# Fitting a minibinder to ADP-ribose pyrophosphatase

A histidine sits in a surface loop of ADP-ribose pyrophosphatase from Actinomycetes, offering its ring to a binder. It belongs to a site that also includes a pair of prolines and several arginine-bearing strands, and a 63-residue minibinder was modelled against this surface.

Target sequence: MTAHVVDEWGGGWTRLNSDVKFASGWFEVRRDETRRPDGSVGHYDHVLAPPAVTVLAVNDGREVAVTRQWIYTHEEPQWRLPAGRIDQRDHTPEAAARRELAEETGVVARRWTGLGAINCADSLSNHRDHAFLATGLTLGENDLEPGEADLEVHWFPAGQLVGMTLEGQLPHAGSTFAVLSAKVRGLL

Starting binder: MFDIFKQSLEEVKEKVDYFKEHYGEKYKDDPAMIYNFLKSLYYMAYDNPEAQKYLEKLMAKYQ

Computed backbone of the complex, before any changes:
């Protein structure tokens, strides 16, 4: 009996080995040895990261909850939608979205609509962002993590937010995707 | 070192059953949303081949 490494719908790629070069509670950096579509062997470095959620929370007045915080990796304050990673306690991406919205803003929503998912840094990482529309809002008390201590919540008219997004003022990929997806669908 | 990508098969099955029970009716006509849910579990179980194989069978129905 002859066993072959099966080239599935992997486009001719085969993972020969995977070596974890760095690991933390947030992500892993891996160096894989691969066979490429042309048959050559070489390394592929990539980041294995948990998926995330981004929440477009719209109140009855058609205002959107938008966060302002310092983004460490970009060394700047940014406008973003409430967002965070999915972890093992979350039964679904929507559960993570509900939790993140409440933690960052204190907002609870009665109606939730999925807006789809996006690969945020496609060739570098398997990280995906799952976007949700949240409506039927009630305000409550937030519960910020240490890295979010400077986080502020602002409410923007939806039309203003769309304009800000088109002008590049929401550079976070999940935020841009959520706003524009909802707008194109006629939901914002 | 954390093993953040080794969600057990039992945990995965529990989450699939939970999704069916609480969100099955809501998303019955939205195969993309069901696929995205399954794919989120797939990456949370990246280092568990048994769990990933289970999820691959389910995901194939929504491709």

Every structure and effect here came from comparing computer predictions, and nothing was measured. A script chose the swaps, making each candidate from the working design, meaning the best binder so far. Swapped residues always belong to the binder.

## The helices facing target Glu94 and Phe132

The first candidate combined K6R, K26V and M33L. Lys6 had no steady partner, Lys26 formed a salt bridge with target Glu94 and a hydrogen bond to the backbone of target Trp112, and Met33 rested on target Phe132. The swaps made the design bind worse in the prediction, so it was dropped. No reliable pose emerged, but valine cannot form that salt bridge, which may have mattered.

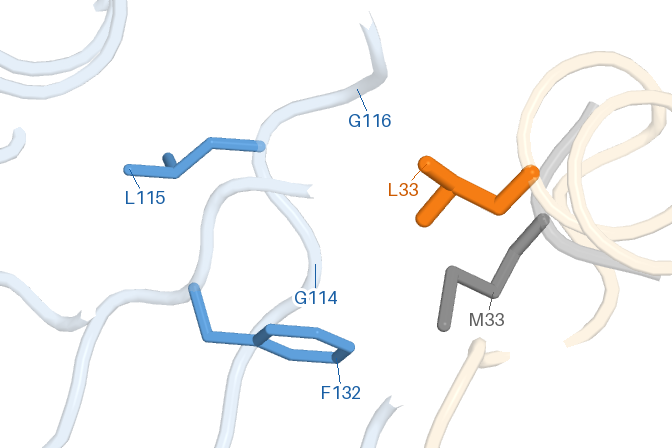
M33L is shown with the old side chain in gray, the new one in orange, and target Gly114, Leu115, Gly116 and Phe132 in blue. Here and below, any dashes link polar atoms that lie close in one sampled model; the discussion ignores those that don't recur across predictions.

Next, D3S changed an aspartate with no steady contact, and M33Q replaced the methionine on target Phe132. Against the working design, the pair kept predicted affinity near baseline and was not adopted. Ser3 grazed target Glu28 and Arg30, Gln33 lay against target Gly114, and binder Met44 reached target Pro50. Methionine seemed dispensable at position 33.

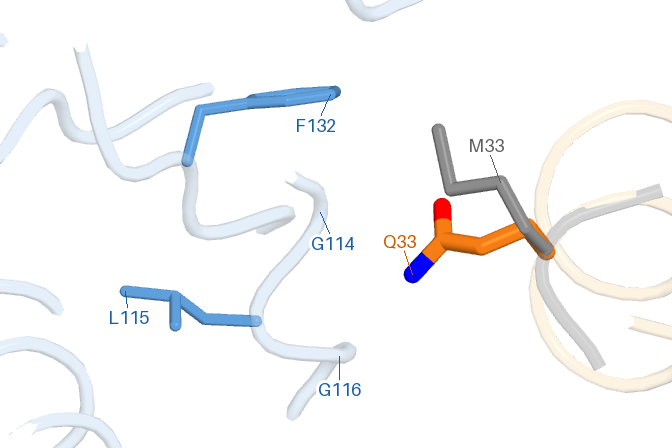
M33Q is shown beside target Gly114 and Phe132.

Y23S, F37N and Y43W changed three aromatics: Tyr23 on target Thr92 and Glu94, Phe37 on target Thr92, and Tyr43 on target Asn126 and Arg128. Modelled affinity was lowered. The binder's placement became uncertain, perhaps because small polar side chains could not cover target Thr92 as the rings had.

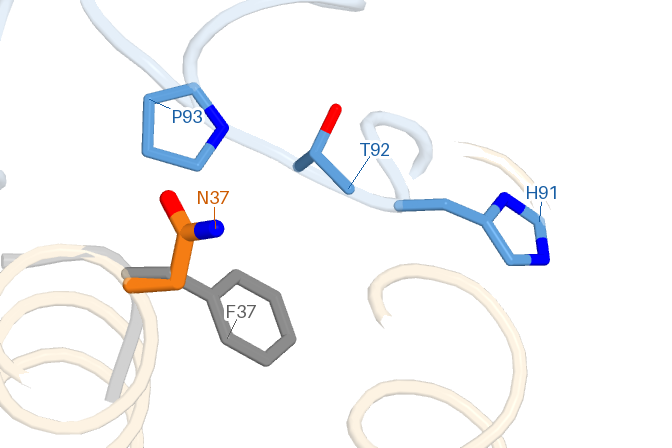
F37N is overlaid on the earlier pose near target His91, Thr92 and Pro93.

K6E, Y18W and Y27E replaced the unengaged Lys6, the tyrosine against target His91, and the tyrosine hydrogen-bonded to target Glu94. With these swaps, predicted affinity fell sharply. There was no trustworthy pose to inspect, though a glutamate at position 27 could plausibly repel target Glu94.

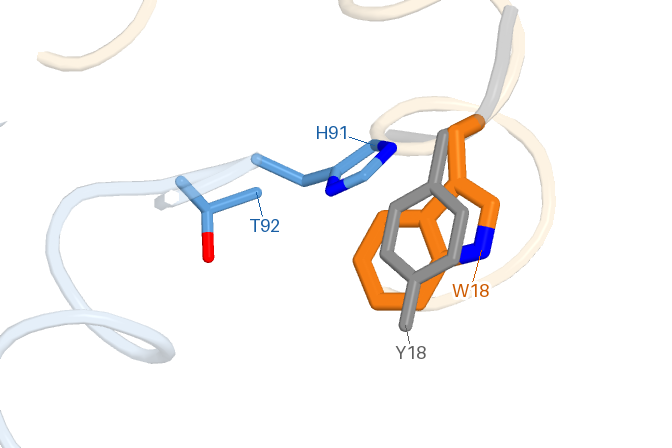
Y18W is overlaid on the earlier pose beside target His91 and Thr92.

## The loops around target Pro50 and Arg15

I4A shortened an isoleucine touching target Pro50. Its companion, Y46G, removed a tyrosine that hydrogen-bonded to target Arg15 and leaned on target Arg30 and Leu48. Together they made the design a poorer predicted binder. Its position was unresolved, and lost packing in either loop could have been responsible.

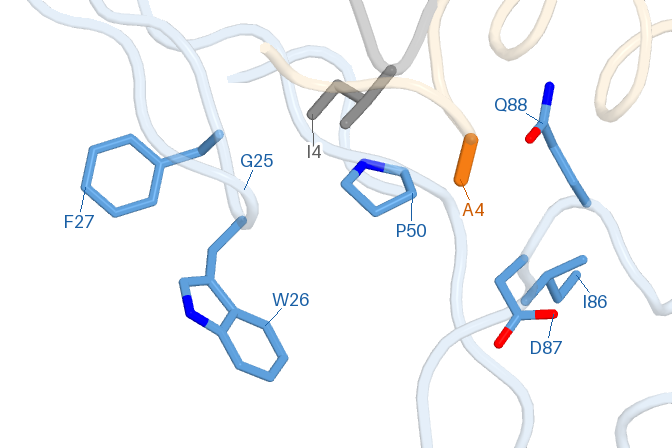
I4A is shown near target Gly25, Trp26, Pro50 and Gln88.

I4L, F5N and N36L altered that same isoleucine, a phenylalanine nestled against target Glu28, Leu48, Ala49 and Pro50, and an asparagine hydrogen-bonded to target Arg128. They took computed affinity far below baseline, leaving no dependable pose. Losing the broad nonpolar face of Phe5 was a plausible cause.

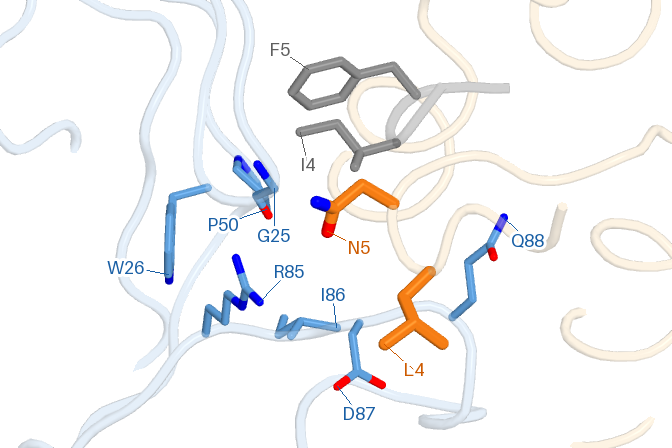
F5N and I4L are overlaid on the earlier pose near target Trp26, Pro50 and Gln88.

Then came E14K, K39L and Y46F. Glu14 had brushed target His91, Lys39 had lain along target Arg128, and Tyr46 had bonded to target Arg15. Relative to the working design, expected affinity was reduced. The model could not place the binder with confidence, but the missing tyrosine hydroxyl was one suspect.

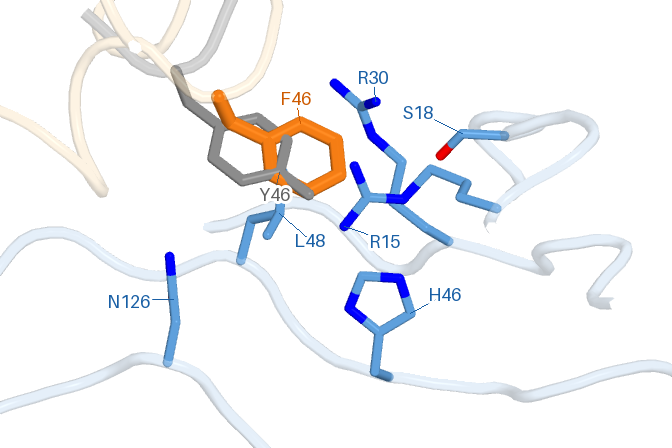
Y46F is shown among target Arg15, Arg30, His46 and Leu48.

Y46F returned with K15Q and M44P. Lys15 had touched target His91 and bonded to the backbone of target Gln88 and Asp90, while Met44 had covered target Pro51, Asp87 and Gln88. Predicted affinity dropped, and the pose was unclear. Besides the lost hydroxyl, proline may have distorted the binder's second helix, since it cannot donate a backbone hydrogen bond.

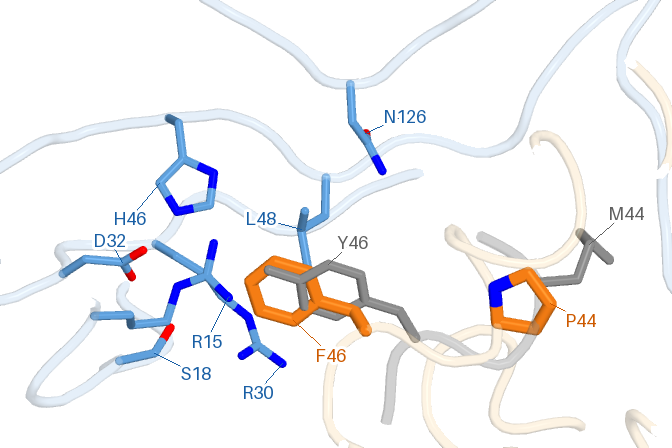
Y46F and M44P are shown with target Arg15, Arg30, Asp32 and His46.

## The second helix, from target Arg128 to Pro51

E14D shortened the glutamate that skimmed target His91, and Y43R replaced the ring on target Asn126 and Arg128. The pair made the design bind far worse in the model. No convincing arrangement appeared, possibly because the new arginine brought positive charge too near target Arg128.

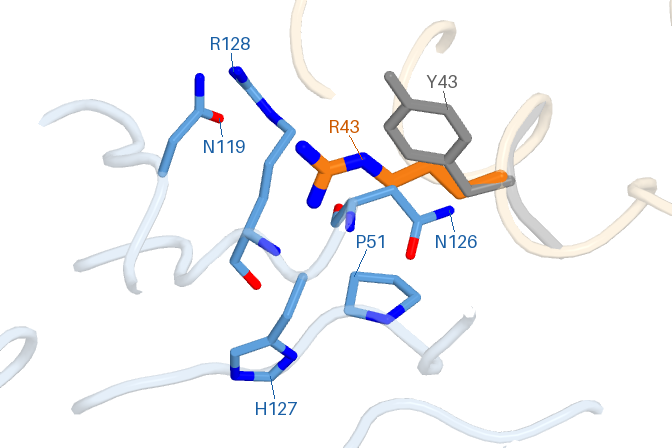
Y43R is overlaid on the earlier pose near target Pro51, Asn126 and Arg128.

Still on the starting design, I4L, K39Y and Y43Q changed the isoleucine at target Pro50, the lysine at target Arg128, and the tyrosine at target Asn126 and Arg128. They raised predicted affinity greatly, and this became the working design. Leu4 spread across target Gly25, Trp26 and Pro50, Tyr39 lay against target Arg128, and Gln43 hydrogen-bonded to the backbone of target Asn126. An aromatic ring generally suits arginine better than another positive charge does, although any of the three swaps could have driven the gain.

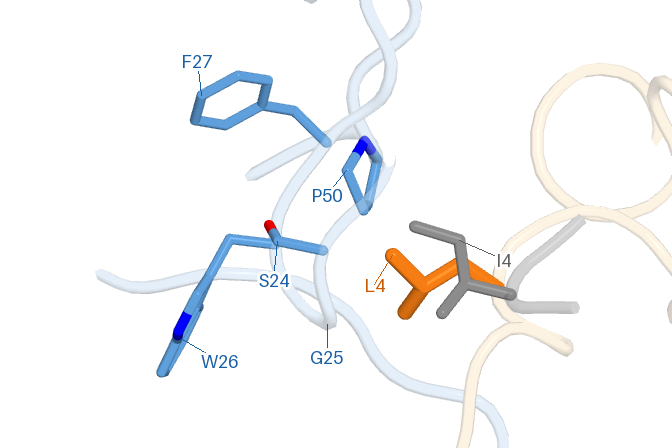
I4L is shown beside target Gly25, Trp26 and Pro50.

M33Q, S40V and M44Y followed. Met33 had rested on target Gly114 and Phe132, Ser40 had scarcely reached target Pro51, Ile86, Pro93 and His130, and Met44 had contacted target Pro51 and Ile86 through Gln88. Modelled affinity was raised, and all three were carried forward.

Val40 now pressed on target Pro51 and Ile86. Tyr44 met target Pro50, Pro51 and Gln88 and bonded to the backbone of target Ile86, while Gln33 made only faint contact. Fuller packing around the prolines probably helped. Elsewhere, binder Leu4 gained a backbone hydrogen bond to target Gln88, and binder Lys15 lost some contacts.

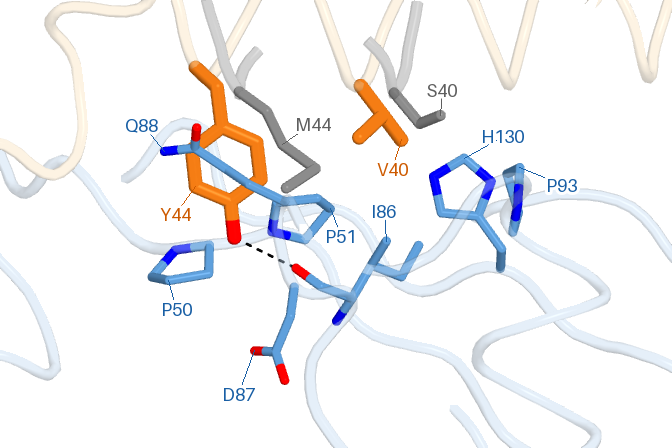
M44Y and S40V are shown with target Pro50, Pro51, Ile86 and Gln88.

K26Y, Y44H and Q52N replaced the lysine paired with target Glu94, the new tyrosine on the target prolines, and a glutamine just touching target Arg15. With these changes, computed affinity plunged and no firm pose remained. Losing the salt bridge or shrinking the ring could have explained it.

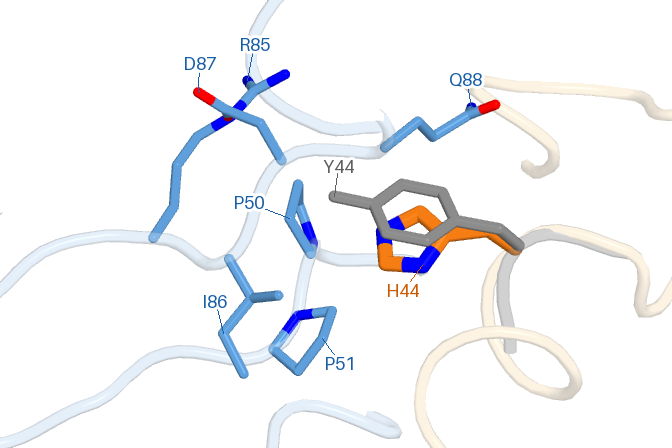
Y44H is overlaid on the earlier pose near target Pro50, Pro51 and Ile86.

## Polar contacts across the site

Q43Y restored tyrosine where glutamine had bonded to target Asn126. Y46K replaced a tyrosine that by now hydrogen-bonded to target Arg15, Asp32 and His46 and lay against target Arg30 and Leu48. These swaps made predicted binding much worse. The geometry was uncertain, but lysine would probably be unwelcome beside two target arginines, and the glutamine's bond may also have been missed.

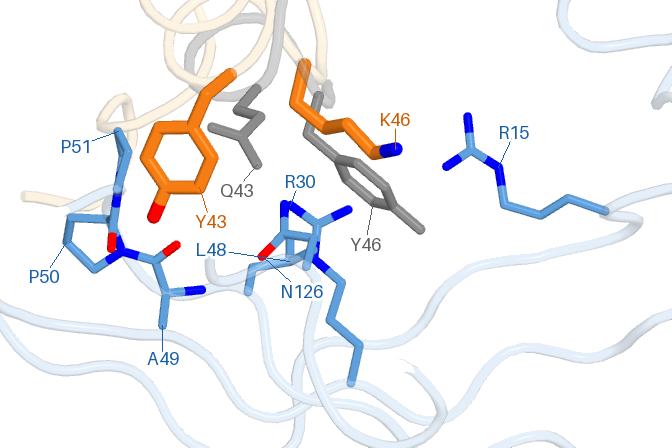
Y46K and Q43Y are shown with target Arg15, Arg30, Leu48 and Asn126.

Q7Y, Y23Q and N36T changed a glutamine grazing target Gln88, a tyrosine on target His91 and Thr92, and an asparagine now against target His130. They lowered expected affinity from the baseline. Tyr7 stayed peripheral, Gln23 kept only target Thr92, and Thr36 added target Pro93. Binder Leu4 and Lys15 lost their hydrogen bonds to target Gln88, and binder Tyr44 lost its packing there, suggesting a looser hold on that loop.

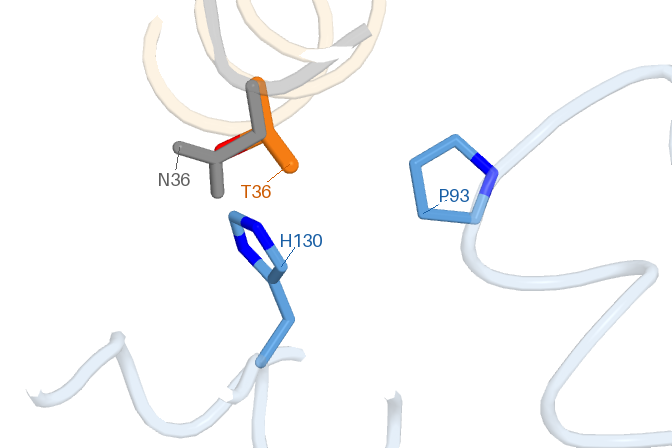
N36T is shown beside target Pro93 and His130.

F19L, K26G and D47E came next. Phe19 had sat on target Thr92, while Lys26 and Asp47 had formed salt bridges with target Glu94 and Arg30, respectively. Predicted affinity was greatly lowered, with no credible pose. Glycine removed a charge and may have loosened the first helix, though neither companion swap could be ruled out.

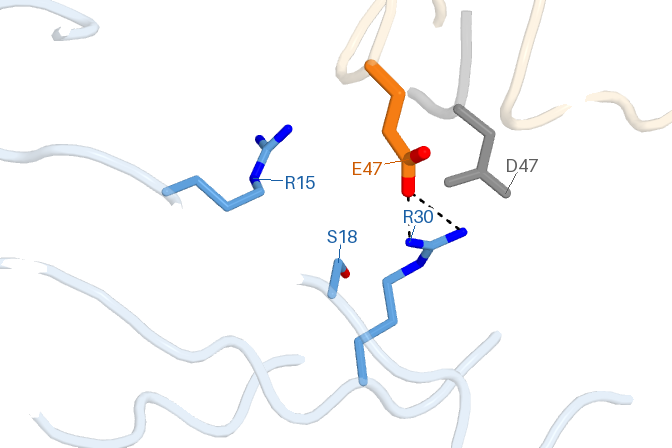
D47E is shown near target Arg15, Ser18 and Arg30.

## The binder's N-terminal loop and the target's His91

L4F, Y18F and F37N were made together. Leu4 had contacted target Gly25, Pro50 and Gln88, Tyr18 had rested on target His91, and Phe37 had skimmed target His91 through Pro93. Modelled affinity fell steeply. Phe4 reached target Trp26, Pro50 and Arg85, Phe18 retained target His91, and Asn37 met target Pro93. Binder Phe2 lost its contacts with target Ala23 through Gly25, but these changes did not clearly explain so large a fall.

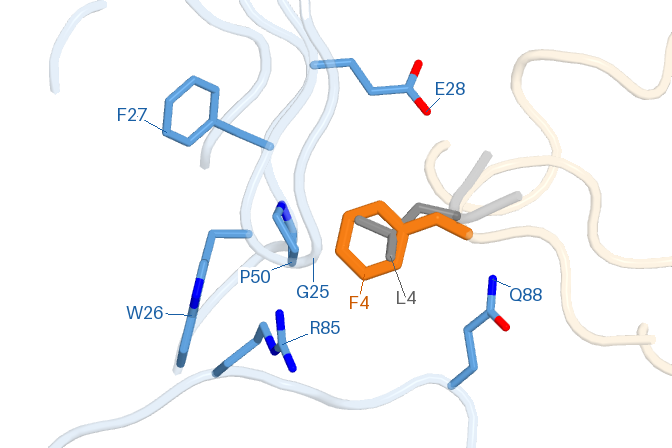
L4F is shown among target Trp26, Pro50, Arg85 and Gln88.

D3S and Q7L replaced the still unpartnered aspartate and the glutamine lightly touching target Gln88. They made the design bind better in the prediction, and both were kept. Ser3 hydrogen-bonded to target Glu28, whereas Leu7 hardly engaged. Trading a negative charge for a hydroxyl near glutamate likely helped. However, D3S had brought no gain alongside M33Q earlier, so the intervening swaps or Leu7 may have mattered.

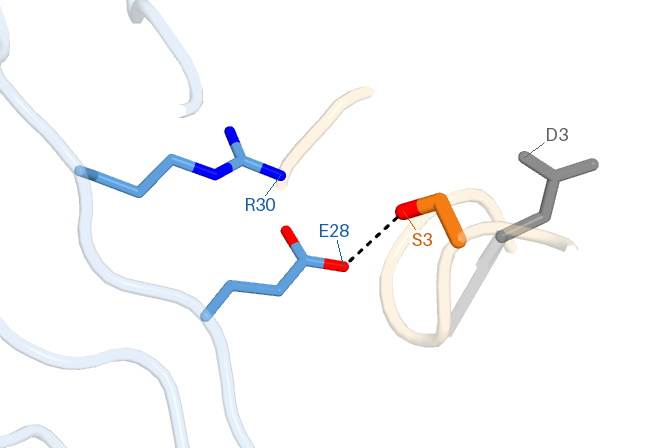
D3S is shown beside target Glu28 and Arg30.

L4Q, Y18K and F19L changed a leucine whose backbone bonded to target Glu28 and Gln88, plus the rings on target His91 and Thr92. Against the working design, they cut predicted affinity severely. Gln4 preserved the backbone bonds, but Lys18 found no steady partner and Leu19 only brushed target Thr92. Lost aromatic packing was the likely cost, even though binder Phe37 gained contacts nearby.

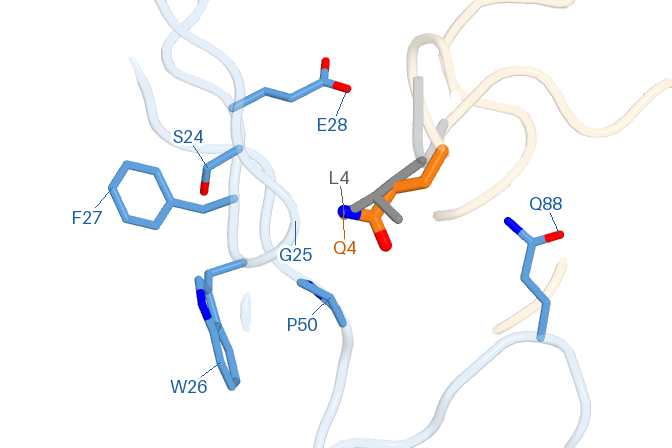
L4Q is shown with target Gly25, Glu28, Pro50 and Gln88.

## The whole interface

The best design carried D3S, I4L, Q7L, M33Q, K39Y, S40V, Y43Q and M44Y. It had a confidently modelled interface and was predicted to bind far better than the start.

Final binder: MFSLFKLSLEEVKEKVDYFKEHYGEKYKDDPAQIYNFLYVLYQYAYDNPEAQKYLEKLMAKYQ

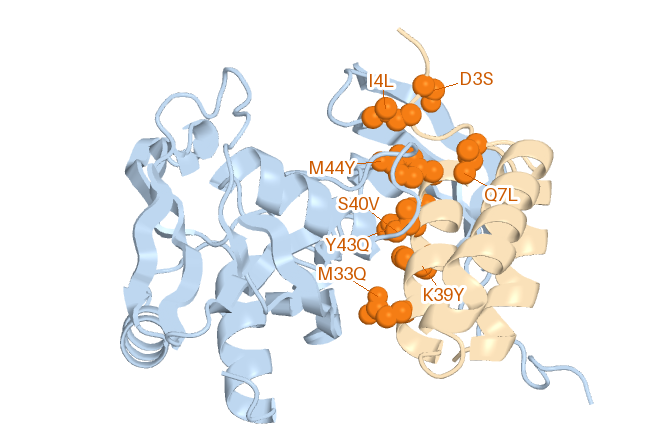
The final complex is shown with the target in pale blue, the binder in pale orange, and side chains that differ from the start as orange spheres.

The predictions favored aromatic rings at binder positions 18, 19 and 23 over target His91 and Thr92, with binder Lys26 and Tyr27 addressing target Glu94. On the second helix, they favored Tyr39 against target Arg128, a hydrogen-bonding Gln43, and a compact nonpolar Val40 with a large Tyr44 around target Pro51 and Ile86. In the binder's loops, they preferred Ser3 near target Glu28, leucine and phenylalanine at positions 4 and 5, Tyr46 for both its ring and its hydroxyl, and Asp47 opposite target Arg30.

Because the swaps came in groups, each preference remains an inference. Overall, the predictions argued against stripping away well-seated rings, putting glycine or proline into the contact helices, and placing like charges beside the target's Glu94 or its arginines.